Q: A tyrosine on a loop marks this site on a DUF1934 domain-containing protein from Bacillus, and an antibody Fv is modelled around it. The target sequence is: MMKNGVPVQIHVHNVIQQGDDQNVIEFWTTGYYSTKDGATYIQYEEEHDFGHVKSLLKWTENELYIMRSGAVKMRQRFIEQQQTISNYETQYGTFRLATLTKSLGISTNQTDNRGTLKVHYDLNIGEEKHVHTLTIEYKEEQS

The starting Fv, numbered sequentially along each chain, is: VH: DVQLQESGPGLVKPSQSLSLTCTVTGYSVTIGAVSNWIRQFPGNKLEWMGYIILKKYTSYNPSLKSRISITRDTSKNQFFLQLNSVTTEDTATYYCAITDIYFEYWGQGTLVTVSA VL: DIVLTQSPTIMSVSPGEKVTLTCSASSSVSSASFYWYQQKPGSSPKVWIYSTSNLASGVPARFSGSGSGTSYSLTISSMEAEDAASYFCLQHYKRIMTFGGGTKLELK

The predicted pose of the binder on its target:
Amino acid sequence: MMKNGVPVQIHVHNVIQQGDDQNVIEFWTTGYYSTKDGATYIQYEEEHDFGHVKSLLKWTENELYIMRSGAVKMRQRFIEQQQTISNYETQYGTFRLATLTKSLGISTNQTDNRGTLKVHYDLNIGEEKHVHTLTIEYKEEQS
Amino acid sequence: DVQLQESGPGLVKPSQSLSLTCTVTGYSVTIGAVSNWIRQFPGNKLEWMGYIILKKYTSYNPSLKSRISITRDTSKNQFFLQLNSVTTEDTATYYCAITDIYFEYWGQGTLVTVSA
Amino acid sequence: DIVLTQSPTIMSVSPGEKVTLTCSASSSVSSASFYWYQQKPGSSPKVWIYSTSNLASGVPARFSGSGSGTSYSLTISSMEAEDAASYFCLQHYKRIMTFGGGTKLELK
Repeated sequence: MMKNGVPVQIHVHNVIQQGDDQNVIEFWTTGYYSTKDGATYIQYEEEHDFGHVKSLLKWTENELYIMRSGAVKMRQRFIEQQQTISNYETQYGTFRLATLTKSLGISTNQTDNRGTLKVHYDLNIGEEKHVHTLTIEYKEEQS
Repeated sequence: DVQLQESGPGLVKPSQSLSLTCTVTGYSVTIGAVSNWIRQFPGNKLEWMGYIILKKYTSYNPSLKSRISITRDTSKNQFFLQLNSVTTEDTATYYCAITDIYFEYWGQGTLVTVSA
Repeated sequence: DIVLTQSPTIMSVSPGEKVTLTCSASSSVSSASFYWYQQKPGSSPKVWIYSTSNLASGVPARFSGSGSGTSYSLTISSMEAEDAASYFCLQHYKRIMTFGGGTKLELK
């Protein structure tokens, strides 16, 4: 979307719990930061062993959207203490997600083009519940 | 450390059912992951048999569709293969595998012989 | 149903030679959903190349993949002893996966 945005370094860390088991999905990448019409945007790409994903985050003070496309396609909306519904499309099928946002923490410094997004949410799909603790950090290249 | 281990009988009689268990350790299934059964015949050919996503979303090889069932027990981190009405042509090494955009893990395989 | 054909079933190649393995599909398949697997004796298959041309982690740079439509290939620029293995193509279409019959690559 934004080719003229500010270059940023991005760290994504997601702890996913299902019962007593957990997975950690973690990666570092680069992308672009911008603002438009009262919303803040981060765009980055994820290169994984078996898929490429383009990610776009959009937030205001009270809600966060995460939109992913490529090897998967989804658009999740996070609003604290609310349930939202989305579709998750993969080459193996399309799945309806119910996202219950337990907490949504946004700590940004627009002067320095840096920030931290923290989302604690329940993801219900089929008869399963996965508990996510997602942290996304970004910072502009130091000058 | 992610490990997949196939288990079940190594010998099955013709016309009976083949049942296998895949036990997964060191990994919780994510939303994008698929749990597969694959077999390898004498002579080296591979055949994808089917997969299950989560507890109920399955896809099966059309050549097996009338005979195959794949299920999952999330409380034990296990998934299962049942193949009905087997013949000697079902003799193969059976693998379980989990695939995701992040990684792919295979079990070591278990030989199942169908013989009178 | 899509059929993937790999022929010959066995190919013998001298050290240092260029190797090209081919996989033909009975109808057009998506290059984004086309894979190569390597399998050594006593081991399970490993994804080697994904989405036609992307090397899996740890795969030596002498490997490459190409193709589109009904014709795909895996190339080794210079054969090494560790490359002797069986190679299988795989495609995924509408939730159905199909393997090719495999080519066993041997060192001459």

What kind of evidence is there?

A: Every structure, and every gain, loss or tie, is computed rather than measured.

Q: Does light-chain Tyr50Met bind more tightly than the starting parent sequence?

A: No, predicted binding is essentially unchanged, so the parent stays. Methionine keeps this framework position against target Asp49 and Phe50 but loses the hydrogen bond to the His48 backbone, which seems dispensable.

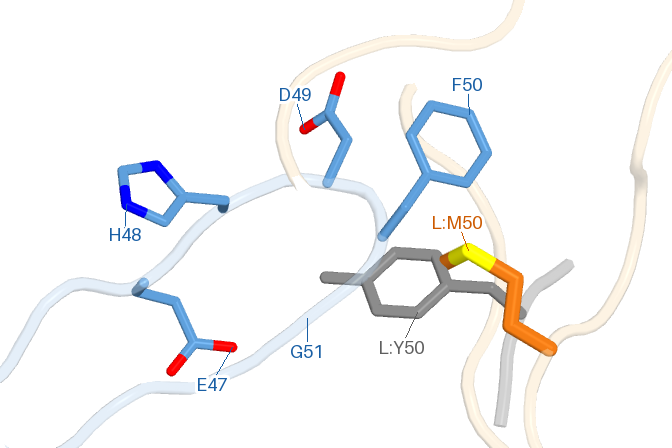
Light-chain Tyr50Met near target Asp49 and Phe50, with the old side chain gray, the new orange and target residues blue. Dashes in these pictures mark polar contacts in a single prediction; the text follows the consensus of the predictions, so the two can differ.

Q: Does heavy-chain Tyr27Asn/Tyr51Leu/Ile101Phe bind less or more avidly?

A: Far less avidly, by prediction, and it is dropped. The original residues touch target Asn23, Tyr92 and His48, respectively. The design has no reliable placement, and no single change can be blamed.

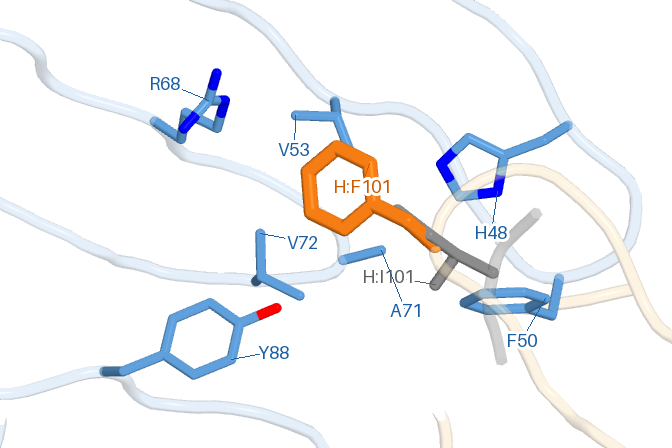
Heavy-chain Ile101Phe near target His48 and Phe50.

Q: Would heavy-chain Val29Thr/light-chain Tyr50Ala outcompete the parent?

A: Yes, it is predicted to, and it becomes the parent sequence. In CDR-H1, Val29 only grazes the target, whereas Thr29 hydrogen-bonds through its backbone to target His130. Light-chain Ala50 still touches target Phe50, and light-chain Ser57 gains a backbone bond to target Asp49. Either change could be responsible.

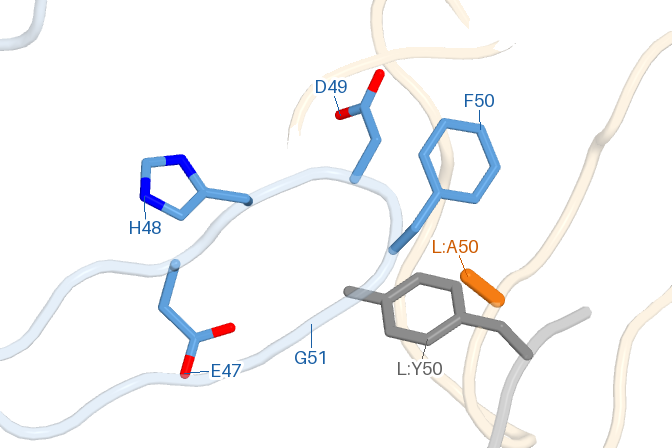
Light-chain Tyr50Ala near target Asp49 and Phe50.

Q: Does light-chain Arg95Phe bind more tightly?

A: No, predicted binding is weaker, so arginine stays. This CDR-L3 residue hydrogen-bonds to the backbone of target Tyr92. Phenylalanine instead lies against target Gln91, Tyr92 and Gly93, while heavy-chain Tyr51 picks up a bond to that backbone. These replacements apparently fall short of arginine's polar contact.

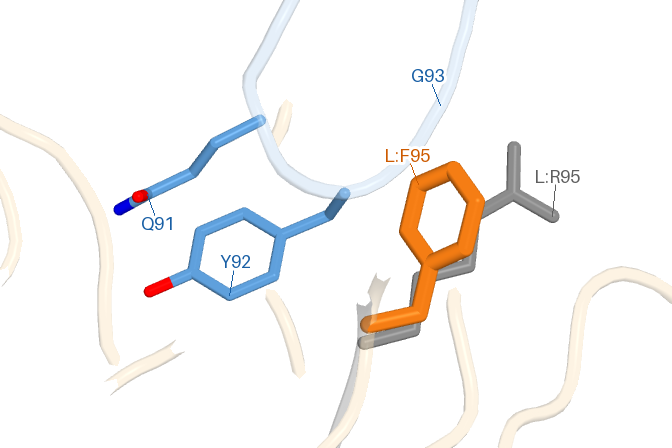
Light-chain Arg95Phe near target Gln91, Tyr92 and Gly93.

Q: Is heavy-chain Val34Thr/Leu54Ala less or more avid?

A: Far less avid in the model, and it is set aside. Val34 rests on target Tyr92, and CDR-H2 Leu54 covers target Phe95, Ile125 and Glu128. No dependable pose emerges, perhaps because both changes remove nonpolar surface.

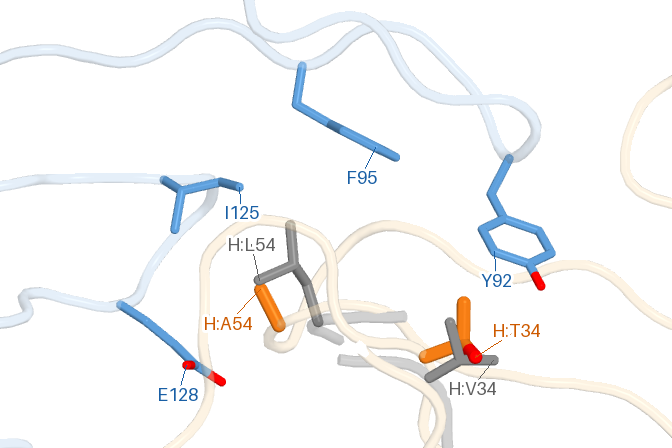
Heavy-chain Val34Thr/Leu54Ala near target Tyr92, Phe95 and Ile125.

Q: Would heavy-chain Val34Asp outcompete the parent?

A: No, it is predicted to lose heavily, so valine stays. This change alone leaves the complex without a convincing pose. Burying a charge against target Tyr92 probably costs too much hydration.

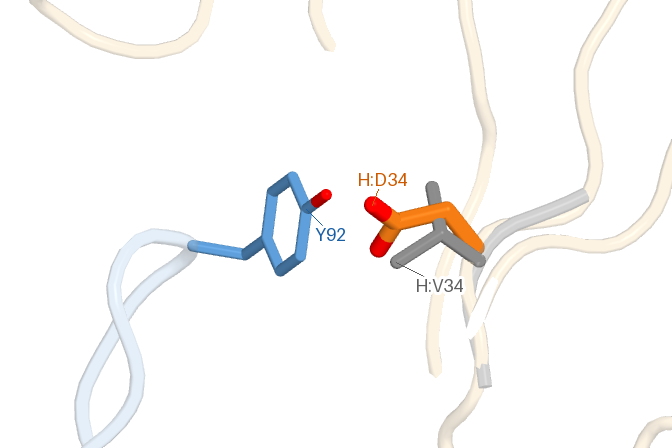
Heavy-chain Val34Asp, overlaid on the parent's pose, near target Tyr92.

Q: Does heavy-chain Gly26Ser/Ile101Phe with light-chain Ser33Asp bind more tightly?

A: No, modelled binding is weaker, and the parent stands. In CDR-H3, Phe101 reaches target His48, Gly51, Val53 and Ala71 but lacks isoleucine's backbone bond to target Phe50. Light-chain Asp33 loses serine's bond to target Gln91, and heavy-chain Ser26 makes no lasting contact. Either missing bond may matter.

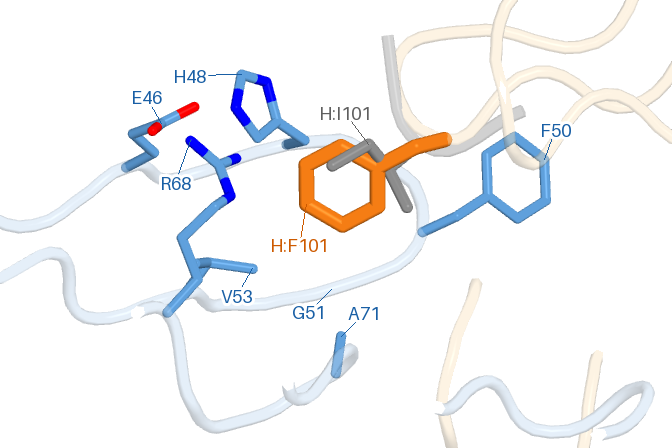
Heavy-chain Ile101Phe near target His48, Val53 and Ala71.

Q: Does heavy-chain Ile53Thr with light-chain Tyr35Phe/Ser57Ala bind less or more avidly?

A: Much less avidly, as computed, and it is discarded. In the parent, Ile53 contacts target Tyr92 and Phe95, Tyr35 meets target Phe50, and Ser57 hydrogen-bonds to target Asp49. The design's placement is too uncertain to show which contact suffers.

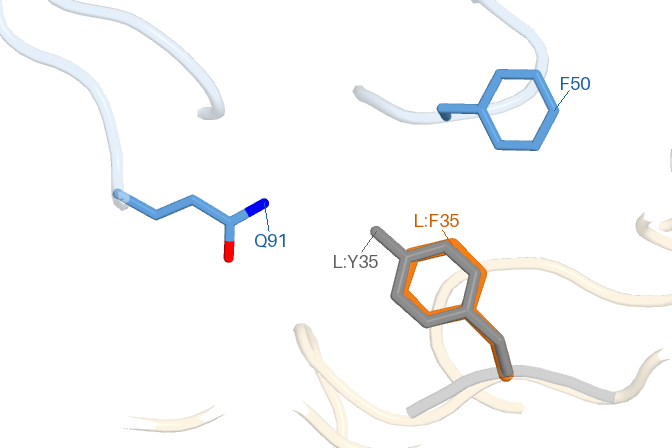
Light-chain Tyr35Phe, overlaid on the parent's pose, near target Phe50 and Gln91.

Q: Would heavy-chain Glu104Met outcompete the parent?

A: No, it is expected to lose, so glutamate remains. Both CDR-H3 side chains lie against target Phe50, and the contacts do not explain the difference.

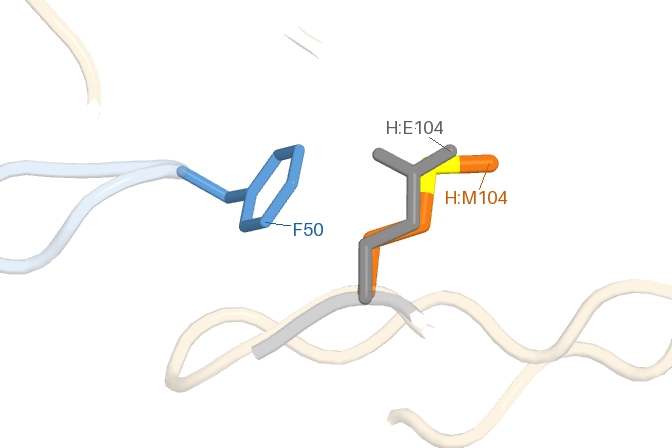
Heavy-chain Glu104Met near target Phe50.

Q: Does heavy-chain Ile31Ser/Leu54Asn with light-chain Arg95Gly bind more tightly?

A: No, predicted binding is far weaker, and the parent stays. Ile31 sits among target Tyr88, Leu97, Leu123 and Ile125. Making it and Leu54 polar, while removing the arginine that bonds to target Tyr92, leaves no trustworthy pose. The effects cannot be separated.

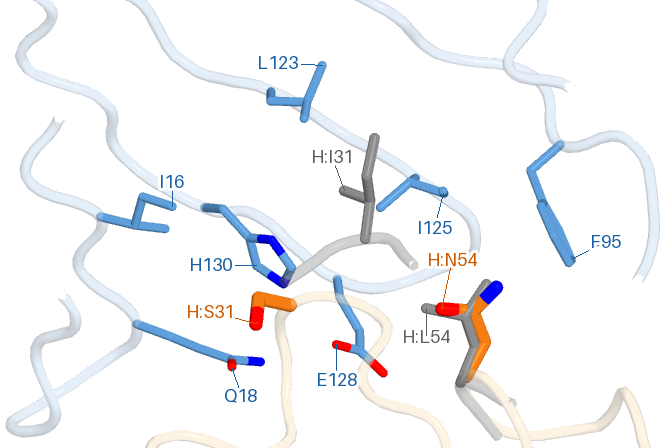
Heavy-chain Ile31Ser/Leu54Asn, overlaid on the parent's pose, near target Phe95, Leu123 and Ile125.

Q: Is heavy-chain Ile31Ala/Tyr102Lys/Phe103Gly less or more avid?

A: About equally avid, by prediction, so the parent is kept. Ala31 largely leaves the hydrophobic patch, Lys102 keeps target His48 but loses Ile25 and the Arg68 hydrogen bond, and position 103 stays peripheral. New contacts from heavy-chain Lys55, Lys56 and Tyr57 to target residues 126–128 may compensate.

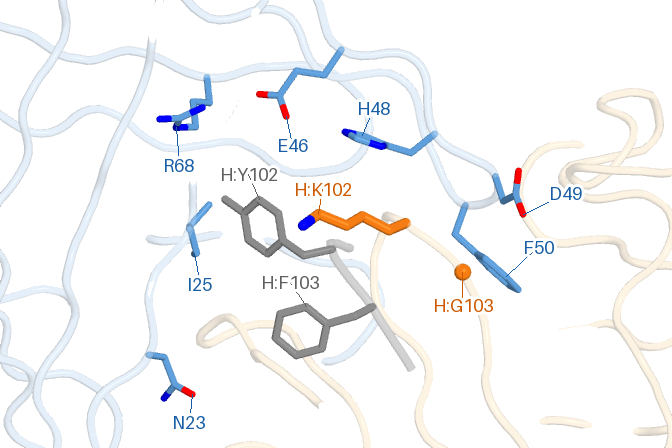
Heavy-chain Tyr102Lys/Phe103Gly near target Ile25, His48 and Arg68.

Q: Would heavy-chain Gly32Leu outcompete the parent?

A: Yes, by a wide predicted margin, and it becomes the parent sequence. Glycine scarcely reaches target Tyr88, whereas leucine nestles against both Tyr88 and Phe95, probably filling a gap between aromatic rings. Nearby, heavy-chain Thr30 gains a backbone bond to target His132, and heavy-chain Ile31 reaches target Met74.

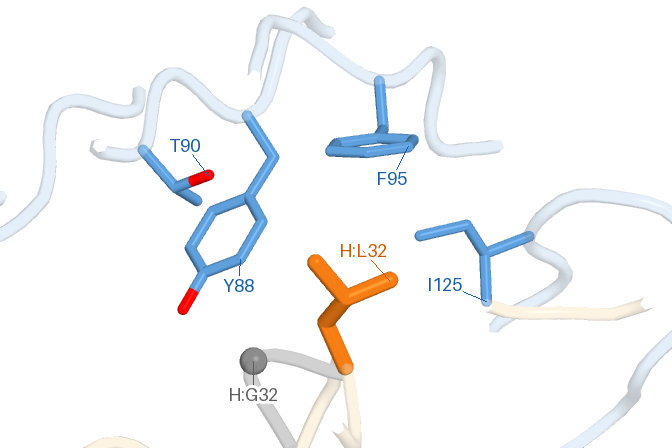
Heavy-chain Gly32Leu near target Tyr88 and Phe95.

Q: Does heavy-chain Ile53Val/Ile101Pro/Glu104Asp bind more tightly?

A: No, computed binding is far weaker, and it is dropped. Val53 keeps target Phe95 but loses Tyr92, while Asp104 still touches target Phe50. Pro101, which has no amide hydrogen, loses the backbone bond to Phe50. Heavy-chain Ser28 also loses target Ile16, Asp21 and Gln22, so the cost may be shared.

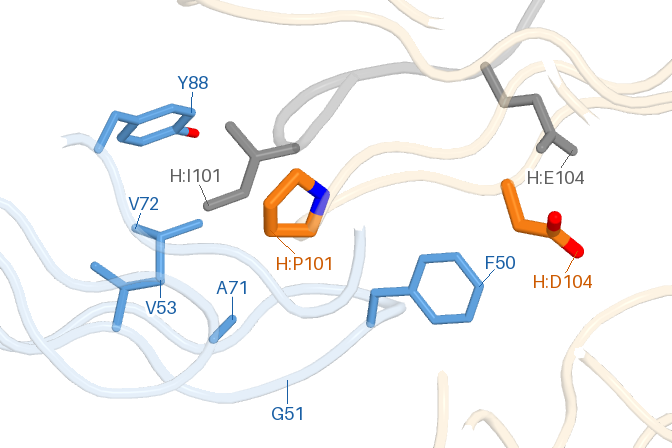
Heavy-chain Ile101Pro/Glu104Asp near target Phe50 and Val72.

Q: Does heavy-chain Thr30Pro/Ser35Trp/Ile101Leu bind less or more avidly?

A: More avidly in the model, making it the parent sequence. Leu101 trades target Val72 for His48 and Val53 while preserving the Phe50 backbone bond. Pro30 keeps threonine's contacts with target Ile16, Ile25 and His132, and may stiffen CDR-H1. Position 35 has no consistent target contact before or after. No one change can take the credit.

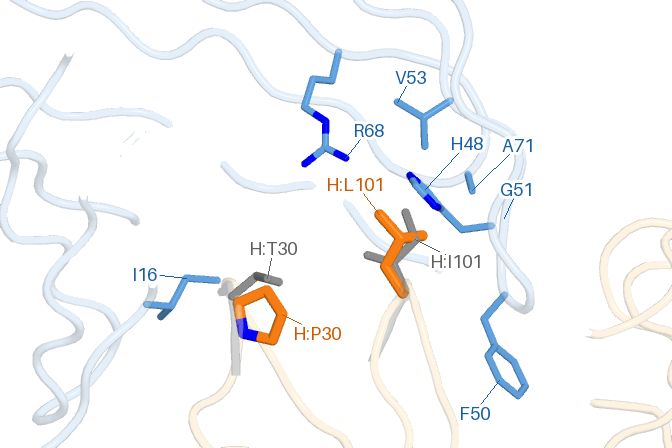
Heavy-chain Thr30Pro/Ile101Leu near target Ile16, His48 and Val53.

Q: Would heavy-chain Leu101Lys/Glu104Asp outcompete the parent?

A: No, it is predicted to lose badly, and the parent stands. The pose shifts: Lys101 meets target Glu47 instead of His48, Val53 and Phe50, and Asp104 leaves Phe50. Lysine's charge may suit leucine's niche poorly, though either change could drive the movement.

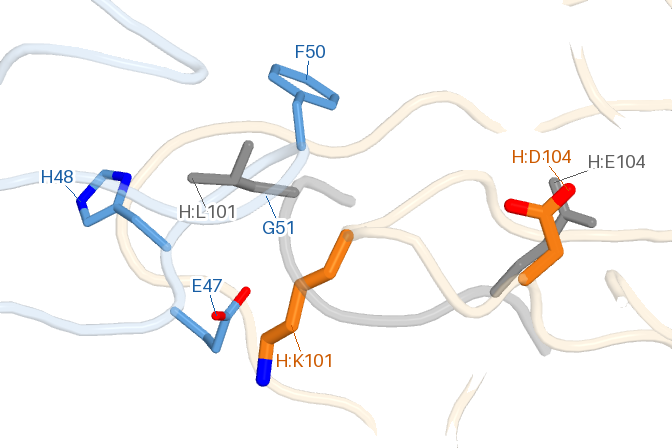
Heavy-chain Leu101Lys/Glu104Asp near target Glu47 and Phe50, with the parent overlaid on the new pose.

Q: Does heavy-chain Leu101Trp bind more tightly?

A: No, predicted binding is weaker, so leucine stays. Tryptophan keeps leucine's contacts and adds target Glu46 and Arg68. However, heavy-chain Tyr102 loses its bond to Arg68, and heavy-chain Thr29 its bond to target His130, suggesting that the bulk disturbs the fit.

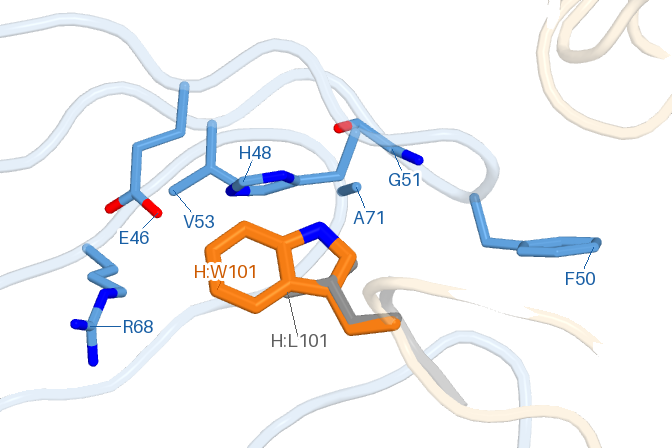
Heavy-chain Leu101Trp near target Glu46, His48 and Arg68.

Q: Is heavy-chain Leu101Asp less or more avid?

A: Less avid, as modelled, and it is not kept. Aspartate forms a salt bridge with target Arg68 and a hydrogen bond to Tyr88, but gives up leucine's packing and backbone bond. Heavy-chain Tyr102 also loses Arg68. The polar gains apparently do not repay these losses.

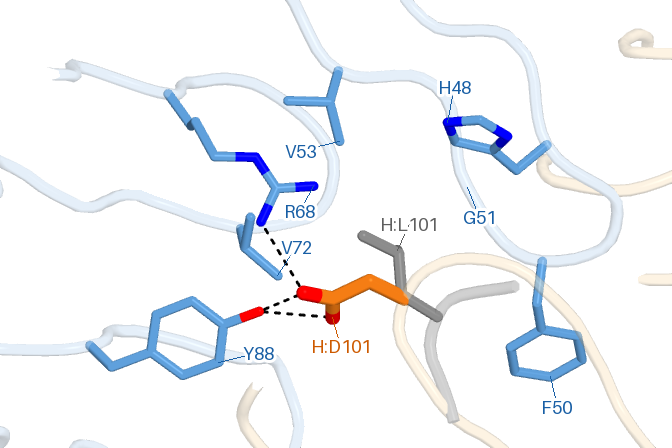
Heavy-chain Leu101Asp near target Arg68 and Tyr88.

Q: Which design is best overall?

A: The one carrying heavy-chain Val29Thr/Thr30Pro/Gly32Leu/Ser35Trp/Ile101Leu and light-chain Tyr50Ala. It has a confidently modelled interface and is predicted to bind far better than the start: VH: DVQLQESGPGLVKPSQSLSLTCTVTGYSTPILAVWNWIRQFPGNKLEWMGYIILKKYTSYNPSLKSRISITRDTSKNQFFLQLNSVTTEDTATYYCAITDLYFEYWGQGTLVTVSA VL: DIVLTQSPTIMSVSPGEKVTLTCSASSSVSSASFYWYQQKPGSSPKVWIASTSNLASGVPARFSGSGSGTSYSLTISSMEAEDAASYFCLQHYKRIMTFGGGTKLELK

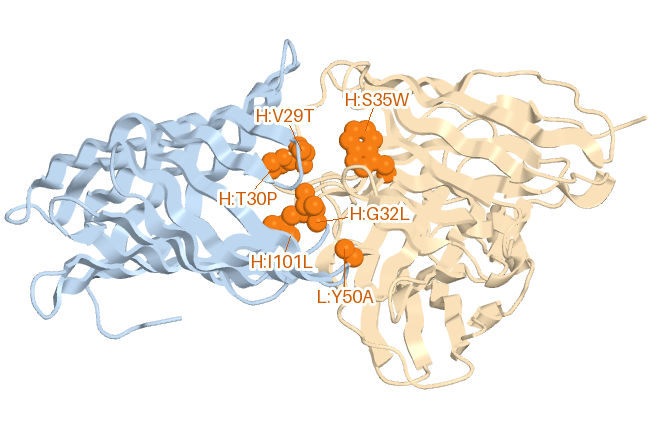
The final complex, target pale blue and binder pale orange, with changed side chains as orange spheres.

Q: What does this target want from a binder?

A: The predictions favor nonpolar side chains against target Tyr88, Tyr92 and Phe95. The clearest cases are heavy-chain Leu32 and Val34; heavy-chain Ile53 and Leu54 join them but change only in combinations. Heavy-chain 101 suits a medium aliphatic residue beside target His48 and Val53, with its backbone bonded to Phe50.

They also favor keeping light-chain Arg95 bonded to the target Tyr92 backbone, and heavy-chain Glu104 beside target Phe50. Light-chain 50 is more forgiving. They disfavor aspartate at heavy-chain 34, and bulk or charge at heavy-chain 101, even when these bring new contacts.